The binder covers a patch of helices, loops and short stretches of strand on its target, a transcriptional repressor from Actinomycetota. The patch mixes charged side chains with exposed hydrophobic ones, and the binder, an 89-residue minibinder, meets it mainly with its strands. All the structures and binding effects described here are computed, not measured.

Target sequence: MTERLEENIREKFRRSGYTLTSQRRAVLEALKEAEGHPSAEDVYLLVKRKNPRVALGTVYQALSVLEEIGVVESKHWSESPTRYDLNVEPHLDIRCIRCGRVEEVSGVDLGDLESRIQENTPYRVTRATMLLEGICPACQDG

Starting binder: GELSARELPGGIRQYVFQEGDTILVKVIAELSRASPEDAKRAIRDAFRELGLDPEKLESINVNVLRVREPDGRSVRLVLAHARRRLRSR

Backbone model:
């Protein structure tokens, strides 16, 4: 899985003409290490922990390139900054409105939902996304 | 650019930036040492120190991430930020 992901990333850079610079690699590694769909600001802080001289603009530019070439997908919950997700395959995500954590929801067959949606519209559906909000177990206890 | 970087009680690291007419404050800490509310409070305190009313912030963005450290252990981090546009000229 990780080796296949790395191969896909290198191929996308190769096809795009962008260079996988050390700073773009640092951003990518921060995304690989983090679970919970970091914002650009989160990524900056994670990169800064290992690369204290990194500029904020460098991180924003790297994320923009990664999104442009399809390595990451941006997610737009209401009243939340843009979050970034290396998992570009269809899946469900839920955000805690109290602490901001994002987790993937497993055990739900998205293919079935997409088929049912296509049956209920004359449009040819080319993309579907669903973003969930809730309160995580930790925040329910407090 | 970066205006300050400091460590606060509870292991909270705080960074203050100014980019153009916008002040951005970011904090990061281990969840075991600082709660999301501690992080939000640190954000508000930073703006107050700058002479900016924290009650006029539109929102304080908070996140909790799980991160694998180089030594193989996993840590949960709380991260928060807020921005405030200064009135120009």
């Amino acid at each position: 899985m990780t080796e296949r992901l790395e191969e896909n990333i290198r191929e996308k850079f190769r096809r795009s003409g962008y260079t996988l610079t050390s700073q773009r690699r640092a951003v990518l590694e921060a995304l690989k290490e983090a679970e919970g769909h970091p914002s650009a600001e989160d990524v900056y802080l994670l990169v800064k922990r290992k690369n204290p001289r990194v500029a904020l603009g460098t991180v924003y530019q790297a994320l923009s390139v990664l999104e442009e070439i399809g390595v990451v997908e941006s997610k737009h919950w209401s009243e939340s900054p843009t979050r970034y997700d290396l998992n570009v395959e269809p899946h469900l995500d839920i955000r805690c409105i109290r602490c901001g954590r994002v987790e993937e929801v497993s055990g739900v067959d998205l293919g079935d939902l997409e088929s049912r949606i296509q049956e209920n519209t004359p449009y040819r559906v080319t993309r579907a996304t669903m973003l969930l909000e809730g309160i995580c177990p930790a925040c329910q206890d407090g | 650019g970066e205006l300050s970087a400091r460590e606060l009680p509870g292991g909270i690291r705080q960074y203050v930036f100014q980019e153009g007419d916008t002040i951005l404050v970011k904090v990061i800490a281990e969840l075991s040492r600082a709660s999301p509310e501690d992080a939000k409070r640190a954000i508000r305190d930073a703006f107050r120190e700058l002479g900016l009313d924290p009650e006029k912030l539109e929102s304080i963005n908070v996140n909790v991430l799980r991160v694998r450290e180089p030594d193989g252990r996993s840590v949960r981090l709380v991260l928060a930020h807020a921005r405030r546009r200064l009135r120009s000229r």

Each mutant makes one swap in the running best, which at first is the starting binder.

## Mutant 1: L65A

Problem: Binder Leu65, on strand 4, rests against target Gly36, Pro38 and Asp42. Suppose someone swaps in L65A. Would that be an upgrade for binding?

Solution: No, a predicted downgrade, so leucine stays. Ala65 touches target Leu46 instead. Although new contacts form elsewhere, binder Val62 and Val64 leave target Cys99. Alanine is probably too small to fill leucine's space.

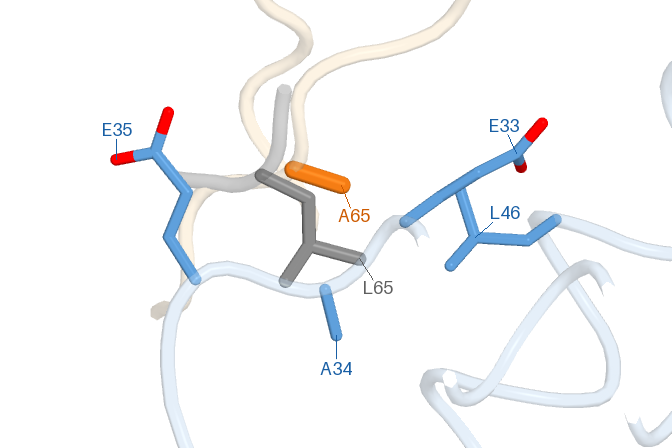
L65A near target Glu33, Ala34, Glu35 and Leu46, with the old binder overlaid on the new pose, the old side chain gray, the new one orange and target residues blue. Dashes in these pictures mark polar contacts in a single prediction; the discussion ignores those that don't recur across predictions.

## Mutant 2: N63W

Problem: Binder Asn63, on strand 4, hydrogen-bonds to target Asp42 and Arg83. Should you expect N63W to boost binding?

Solution: No, expect a steep decline, and the swap is dropped. The mutant cannot be placed on the target with confidence, so its contacts are unknown. A bulky indole plausibly fits poorly where a small amide serves polar partners.

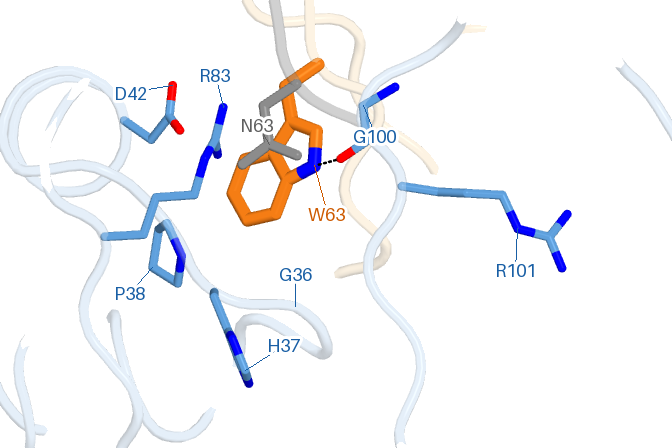
N63W with target His37, Pro38, Asp42 and Arg83.

## Mutant 3: L65I

Problem: Binder Leu65 lies against target Gly36, Pro38 and Asp42. Does L65I make this a better binder?

Solution: No, it is predicted to be about the same, and leucine stays. Ile65 keeps target Pro38 and Asp42 and trades Gly36 for Ala34. An aliphatic side chain of equal size seems to serve despite its different branching.

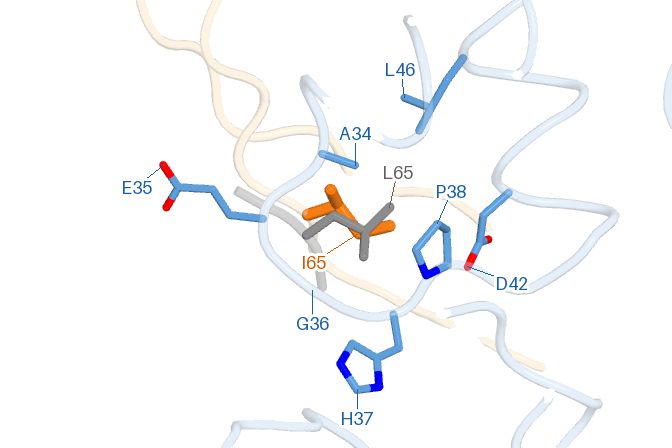
L65I with target Ala34, Gly36, Pro38 and Asp42.

## Mutant 4: Y15F

Problem: Binder Tyr15, on strand 2, leans on target Leu45 and Lys48. What would you expect Y15F to do to the strength of binding, if anything?

Solution: Probably nothing, by the prediction, so tyrosine remains. Phe15 touches the same residues, suggesting that the ring makes the contact and the hydroxyl is dispensable.

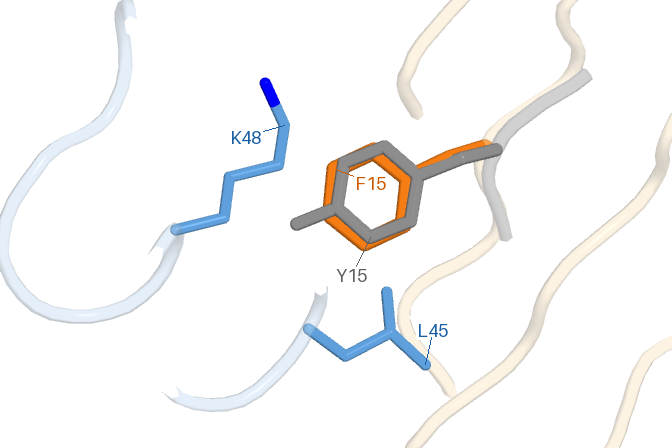
Y15F beside target Leu45 and Lys48.

## Mutant 5: R76E

Problem: Binder Arg76, on strand 5, sits close to target Arg101. Hypothetically, would R76E make binding worse or better?

Solution: Better, as modelled, and R76E joins the running best. Glu76 forms a salt bridge with target Arg101, and binder Val64 gains a backbone hydrogen bond with target Cys99. Turning repulsion between positive charges into attraction likely settles this part of the interface.

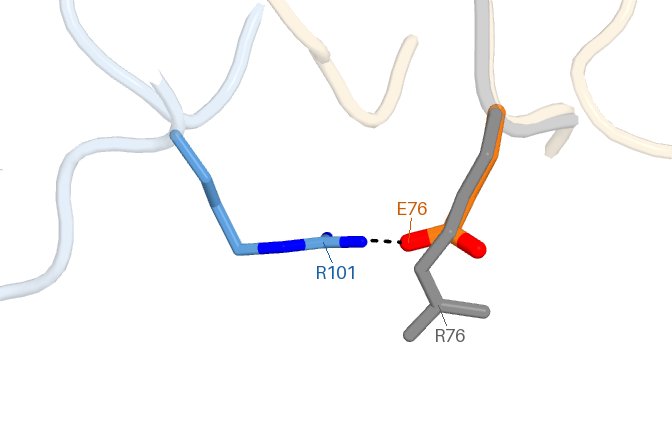
R76E beside target Arg101.

## Mutant 6: R13P

Problem: Binder Arg13, on strand 2, lies near another positive side chain, target Arg49. Suppose someone swaps in R13P. Would that be an upgrade?

Solution: No, a computed downgrade, and it is not kept. Pro13 makes no consistent target contact. Proline restricts the backbone and lacks an amide hydrogen, so it may disturb the strand enough to outweigh any relief of repulsion.

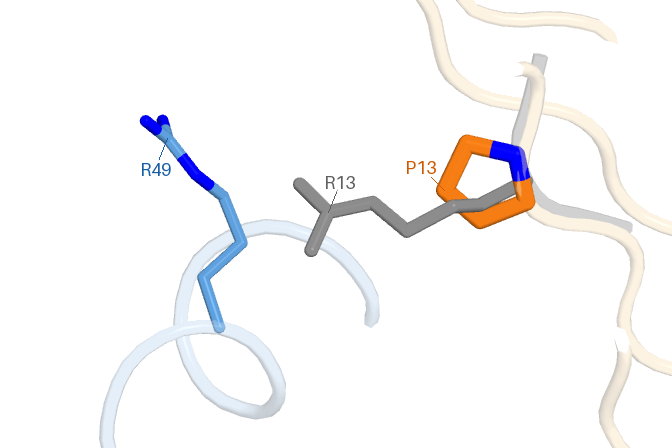
R13P with target Arg49.

## Mutant 7: L79T

Problem: Binder Leu79, on strand 5, presses against target Asp42 and Leu45. Should you expect L79T to boost binding?

Solution: No, expect no real change, and leucine stays. Thr79 still touches target Leu45 and now hydrogen-bonds to Asp42. The new bond may roughly repay the loss of hydrophobic bulk.

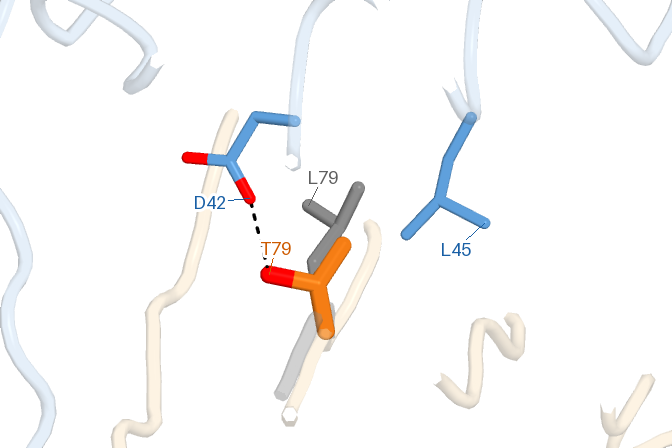
L79T with target Asp42 and Leu45.

## Mutant 8: P70V

Problem: Binder Pro70 sits in a loop and has no lasting contact with the target. Does P70V make this a better binder?

Solution: No, it is much the same in the prediction, so proline remains. Val70 only grazes target Glu33 and Lys50, probably too lightly to matter.

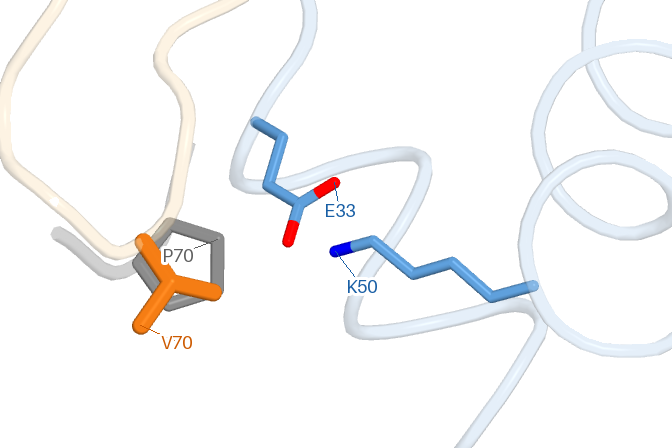
P70V near target Glu33 and Lys50.

## Mutant 9: L65F

Problem: Binder Leu65 nestles against target Gly36, Pro38 and Asp42. What would you expect L65F to do to binding, if anything?

Solution: Probably weaken it greatly, according to the model, so the swap is dropped. Phe65 keeps those partners and adds target His37, but binder Val62 loses its contact with target Cys99, and binder Val64 its backbone bond to that residue. The larger ring may pry the neighbouring stretch of strand away.

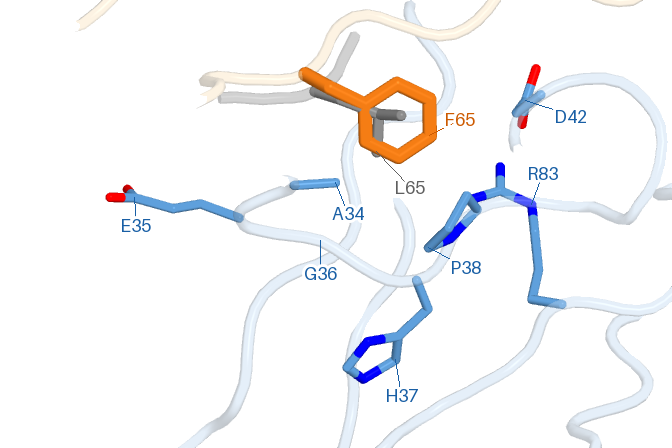
L65F with target Gly36, His37, Pro38 and Asp42.

## Mutant 10: E76L

Problem: Binder Glu76, on strand 5, forms a salt bridge with target Arg101. Hypothetically, would E76L make binding worse or better?

Solution: Far worse, as computed, and glutamate stays. No reliable binding arrangement emerges. Leucine cannot pair with target Arg101, which suggests that glutamate's value lies in attraction as well as in avoiding arginine's repulsion.

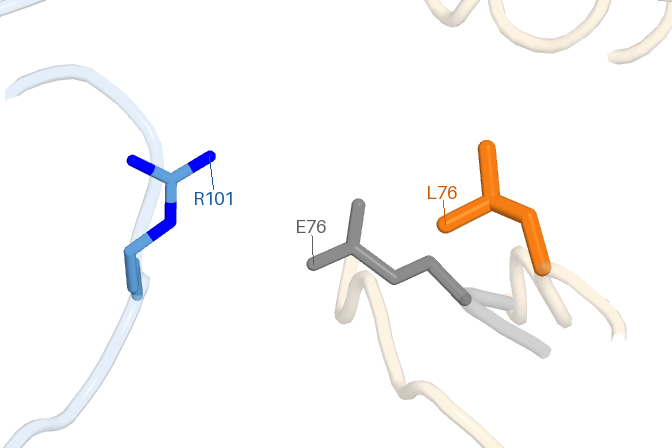
E76L with target Arg101.

## Mutant 11: V62L

Problem: Binder Val62, on strand 4, touches target Cys99. Suppose someone swaps in V62L. Would that be an upgrade?

Solution: No, the prediction is more of a wash, and valine remains. Leu62 also touches target Cys99, while binder Asn63 loses its hydrogen bond to target Arg83. This spot seems to accept either aliphatic side chain.

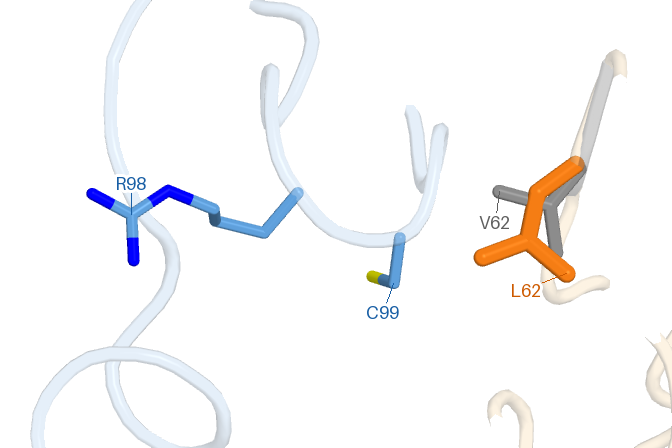
V62L beside target Arg98 and Cys99.

## Mutant 12: L65W

Problem: Binder Leu65 contacts target Gly36 and Pro38 in a loop and Asp42 in a helix. Should you expect L65W to boost binding?

Solution: No, expect a sharp decline, so leucine stays. Trp65 keeps target Pro38 and Asp42 and reaches Ala34, Glu35 and Leu46, but the binder shifts, and its Glu2 loses a salt bridge with target Lys48. The indole apparently fits only by displacing the binder, at a cost that new contacts do not repay.

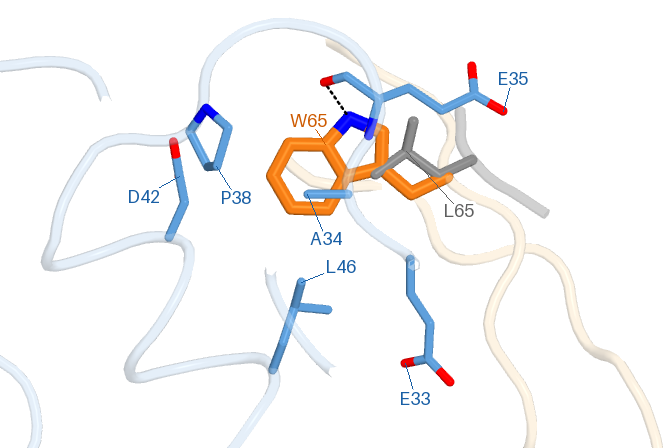
L65W with target Ala34, Glu35, Pro38, Asp42 and Leu46, the old binder overlaid on the new pose.

## Mutant 13: V67R

Problem: Binder Val67, on strand 4, rests on target Glu33 and Ala34. Does V67R make this a better binder?

Solution: No, modelled binding is about the same, and valine remains. Arg67 lies against target Arg49, where contact between the long side chains may offset the repulsion of their charges.

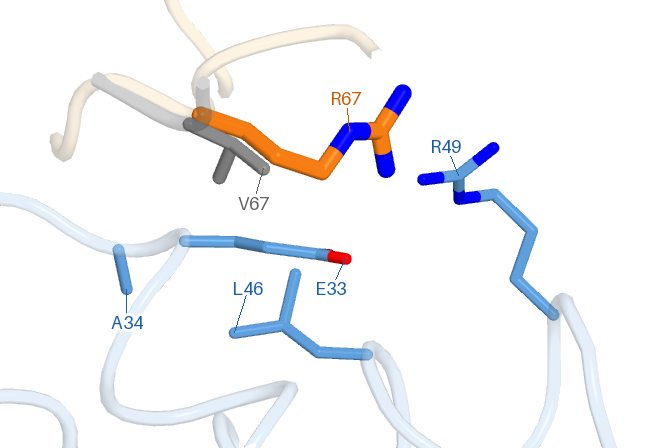
V67R with target Glu33, Ala34, Leu46 and Arg49.

## Mutant 14: R13M

Problem: Binder Arg13, on strand 2, holds its positive charge near target Arg49. What would you expect R13M to do to binding, if anything?

Solution: Probably nothing, as computed, so arginine stays. Met13 finds no steady partner on the target. The repulsion therefore seems minor, and proline's earlier penalty more likely comes from the backbone than from losing arginine.

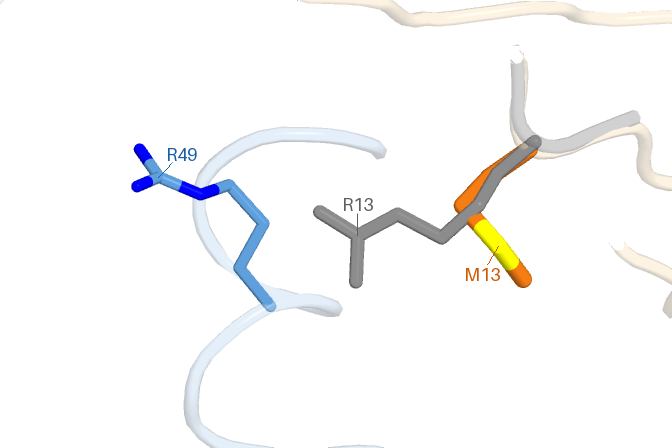
R13M with target Arg49.

## Mutant 15: L65A

Problem: Binder Leu65 still touches target Gly36, Pro38 and Asp42. Hypothetically, with Glu76 now in the binder, would L65A make binding worse or better?

Solution: Worse again in the prediction, and leucine is retained. Ala65 merely brushes target Glu35, and binder Val62 and Asn63 lose links to target Cys99 and Arg83, respectively. Alanine appears to underfill the site in either background.

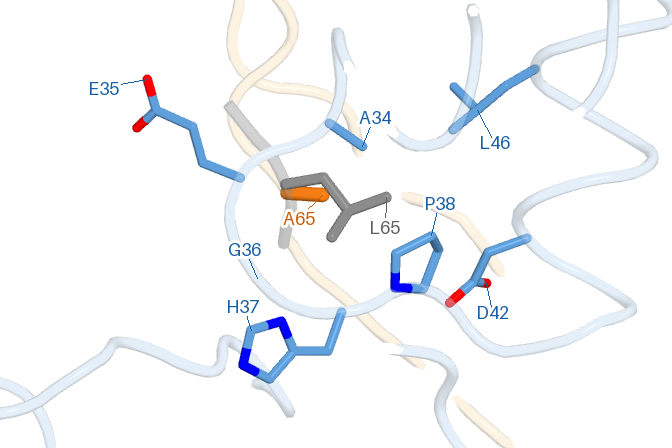
L65A with target Glu35, Gly36, Pro38 and Asp42.

## Mutant 16: L65D

Problem: Binder Leu65 sits among target Gly36, Pro38 and Asp42. Suppose someone swaps in L65D. Would that be an upgrade?

Solution: No, a large predicted downgrade, and it is discarded. The model gives no trustworthy placement of the binder. Aspartate would likely sacrifice hydrophobic packing while putting a negative charge beside target Asp42.

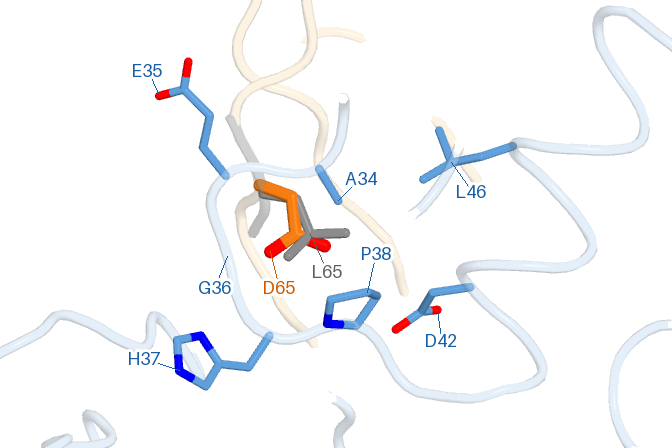
L65D with target Gly36, Pro38, Asp42 and Leu46.

## Mutant 17: K26L

Problem: Binder Lys26, on strand 3, lies against target Tyr44 and Leu45. Should you expect K26L to boost binding?

Solution: Yes, a boost is predicted, and K26L joins R76E in the running best. Leu26 meets target Glu41 and Leu45. Binder Leu77 and His81 gain contacts with target Arg49 and Pro81, respectively, and binder Arg83 hydrogen-bonds to target Tyr60, though binder Asn63 loses its bond to target Arg83. Leucine probably covers this helix face without the cost of partly burying a charge.

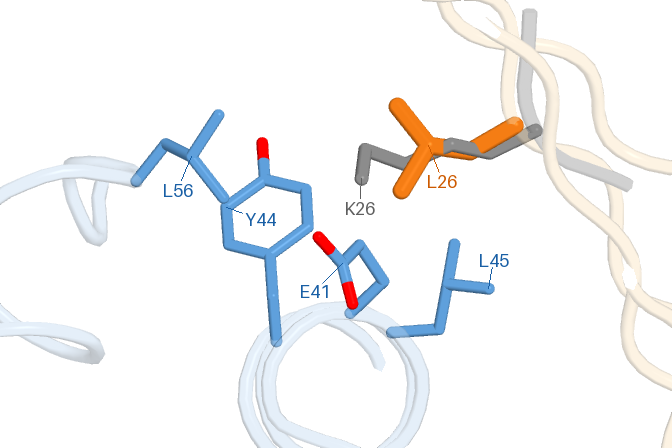
K26L with target Glu41, Tyr44, Leu45 and Leu56.

## Mutant 18: R68Q

Problem: Binder Arg68, on strand 4, makes a backbone hydrogen bond with target Glu33 and a salt bridge with target Glu35. Does R68Q make this a better binder?

Solution: No, a far worse one by prediction, so arginine stays. Gln68 makes neither interaction and only skims target Glu41. Since glutamine could form the same backbone bond, arginine's charge may be what holds the strand beside this acidic stretch.

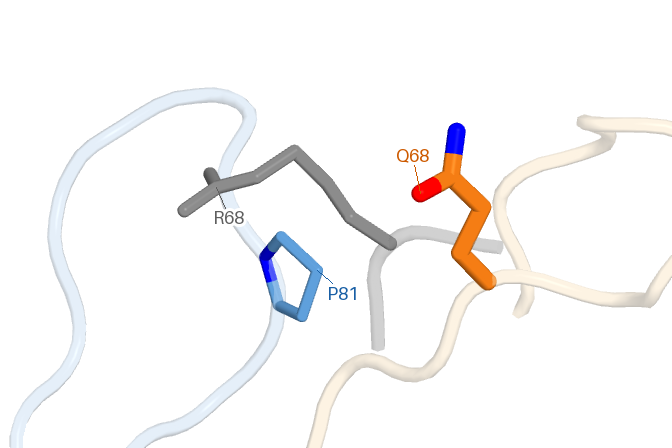
R68Q with target Pro81, the old binder overlaid on the new pose.

## Mutant 19: V27I

Problem: Binder Val27, on strand 3, has only glancing contact with target Leu45. What would you expect V27I to do to binding, if anything?

Solution: Probably nothing, as modelled, and valine remains. Ile27 touches target Leu45 just as lightly, so its extra carbon seems to add little to the interface.

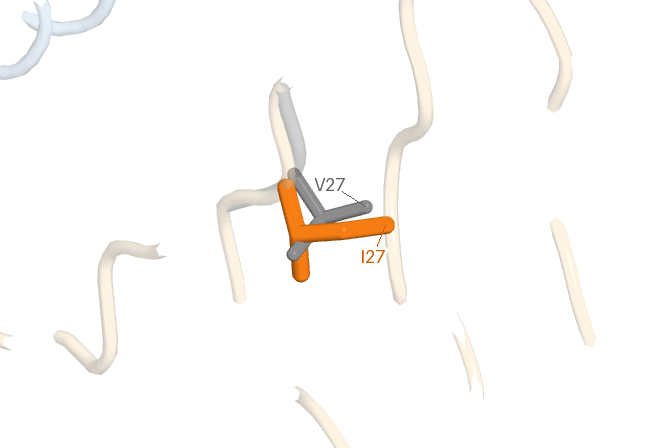
V27I, with no target residue near enough to be drawn.

## What the target wants

The overall best design carries R76E and K26L. It is predicted to bind far better than the starting binder, and its interface is modelled with confidence.

Final binder: GELSARELPGGIRQYVFQEGDTILVLVIAELSRASPEDAKRAIRDAFRELGLDPEKLESINVNVLRVREPDGRSVELVLAHARRRLRSR

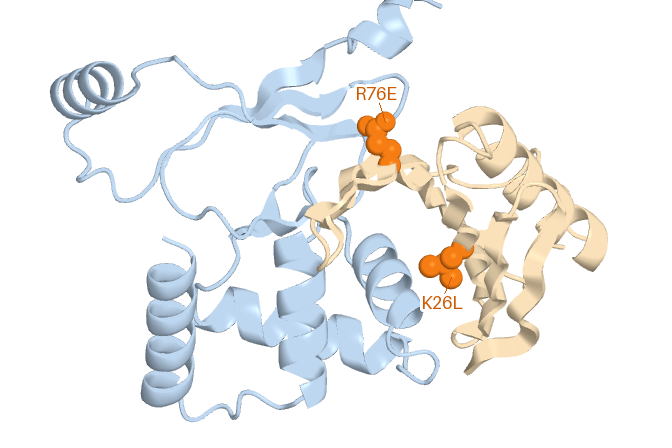
The final complex, with the target pale blue, the binder pale orange and the side chains changed by R76E and K26L as orange spheres.

The predictions favor complementary charges at two binder positions: glutamate at 76, facing target Arg101, and arginine at 68, facing target Glu35. Arg68 belongs to strand 4, which appears to carry much of the interface and makes backbone hydrogen bonds with target Glu33 and Glu35. On that strand they also favor the small, polar asparagine at 63, bonded to target Asp42, and a medium aliphatic side chain, leucine or isoleucine, at 65. Over target Leu45, they prefer leucine to lysine at binder position 26.

They disfavor tiny, aromatic or acidic side chains at binder position 65, tryptophan at 63, the neutral swaps tried at 68 and 76, and proline within the strand at 13. The swaps tried at binder positions 15, 27, 62, 67, 70 and 79 make little predicted difference. On this surface, matching size and charge appears to matter more than simply touching more of the target.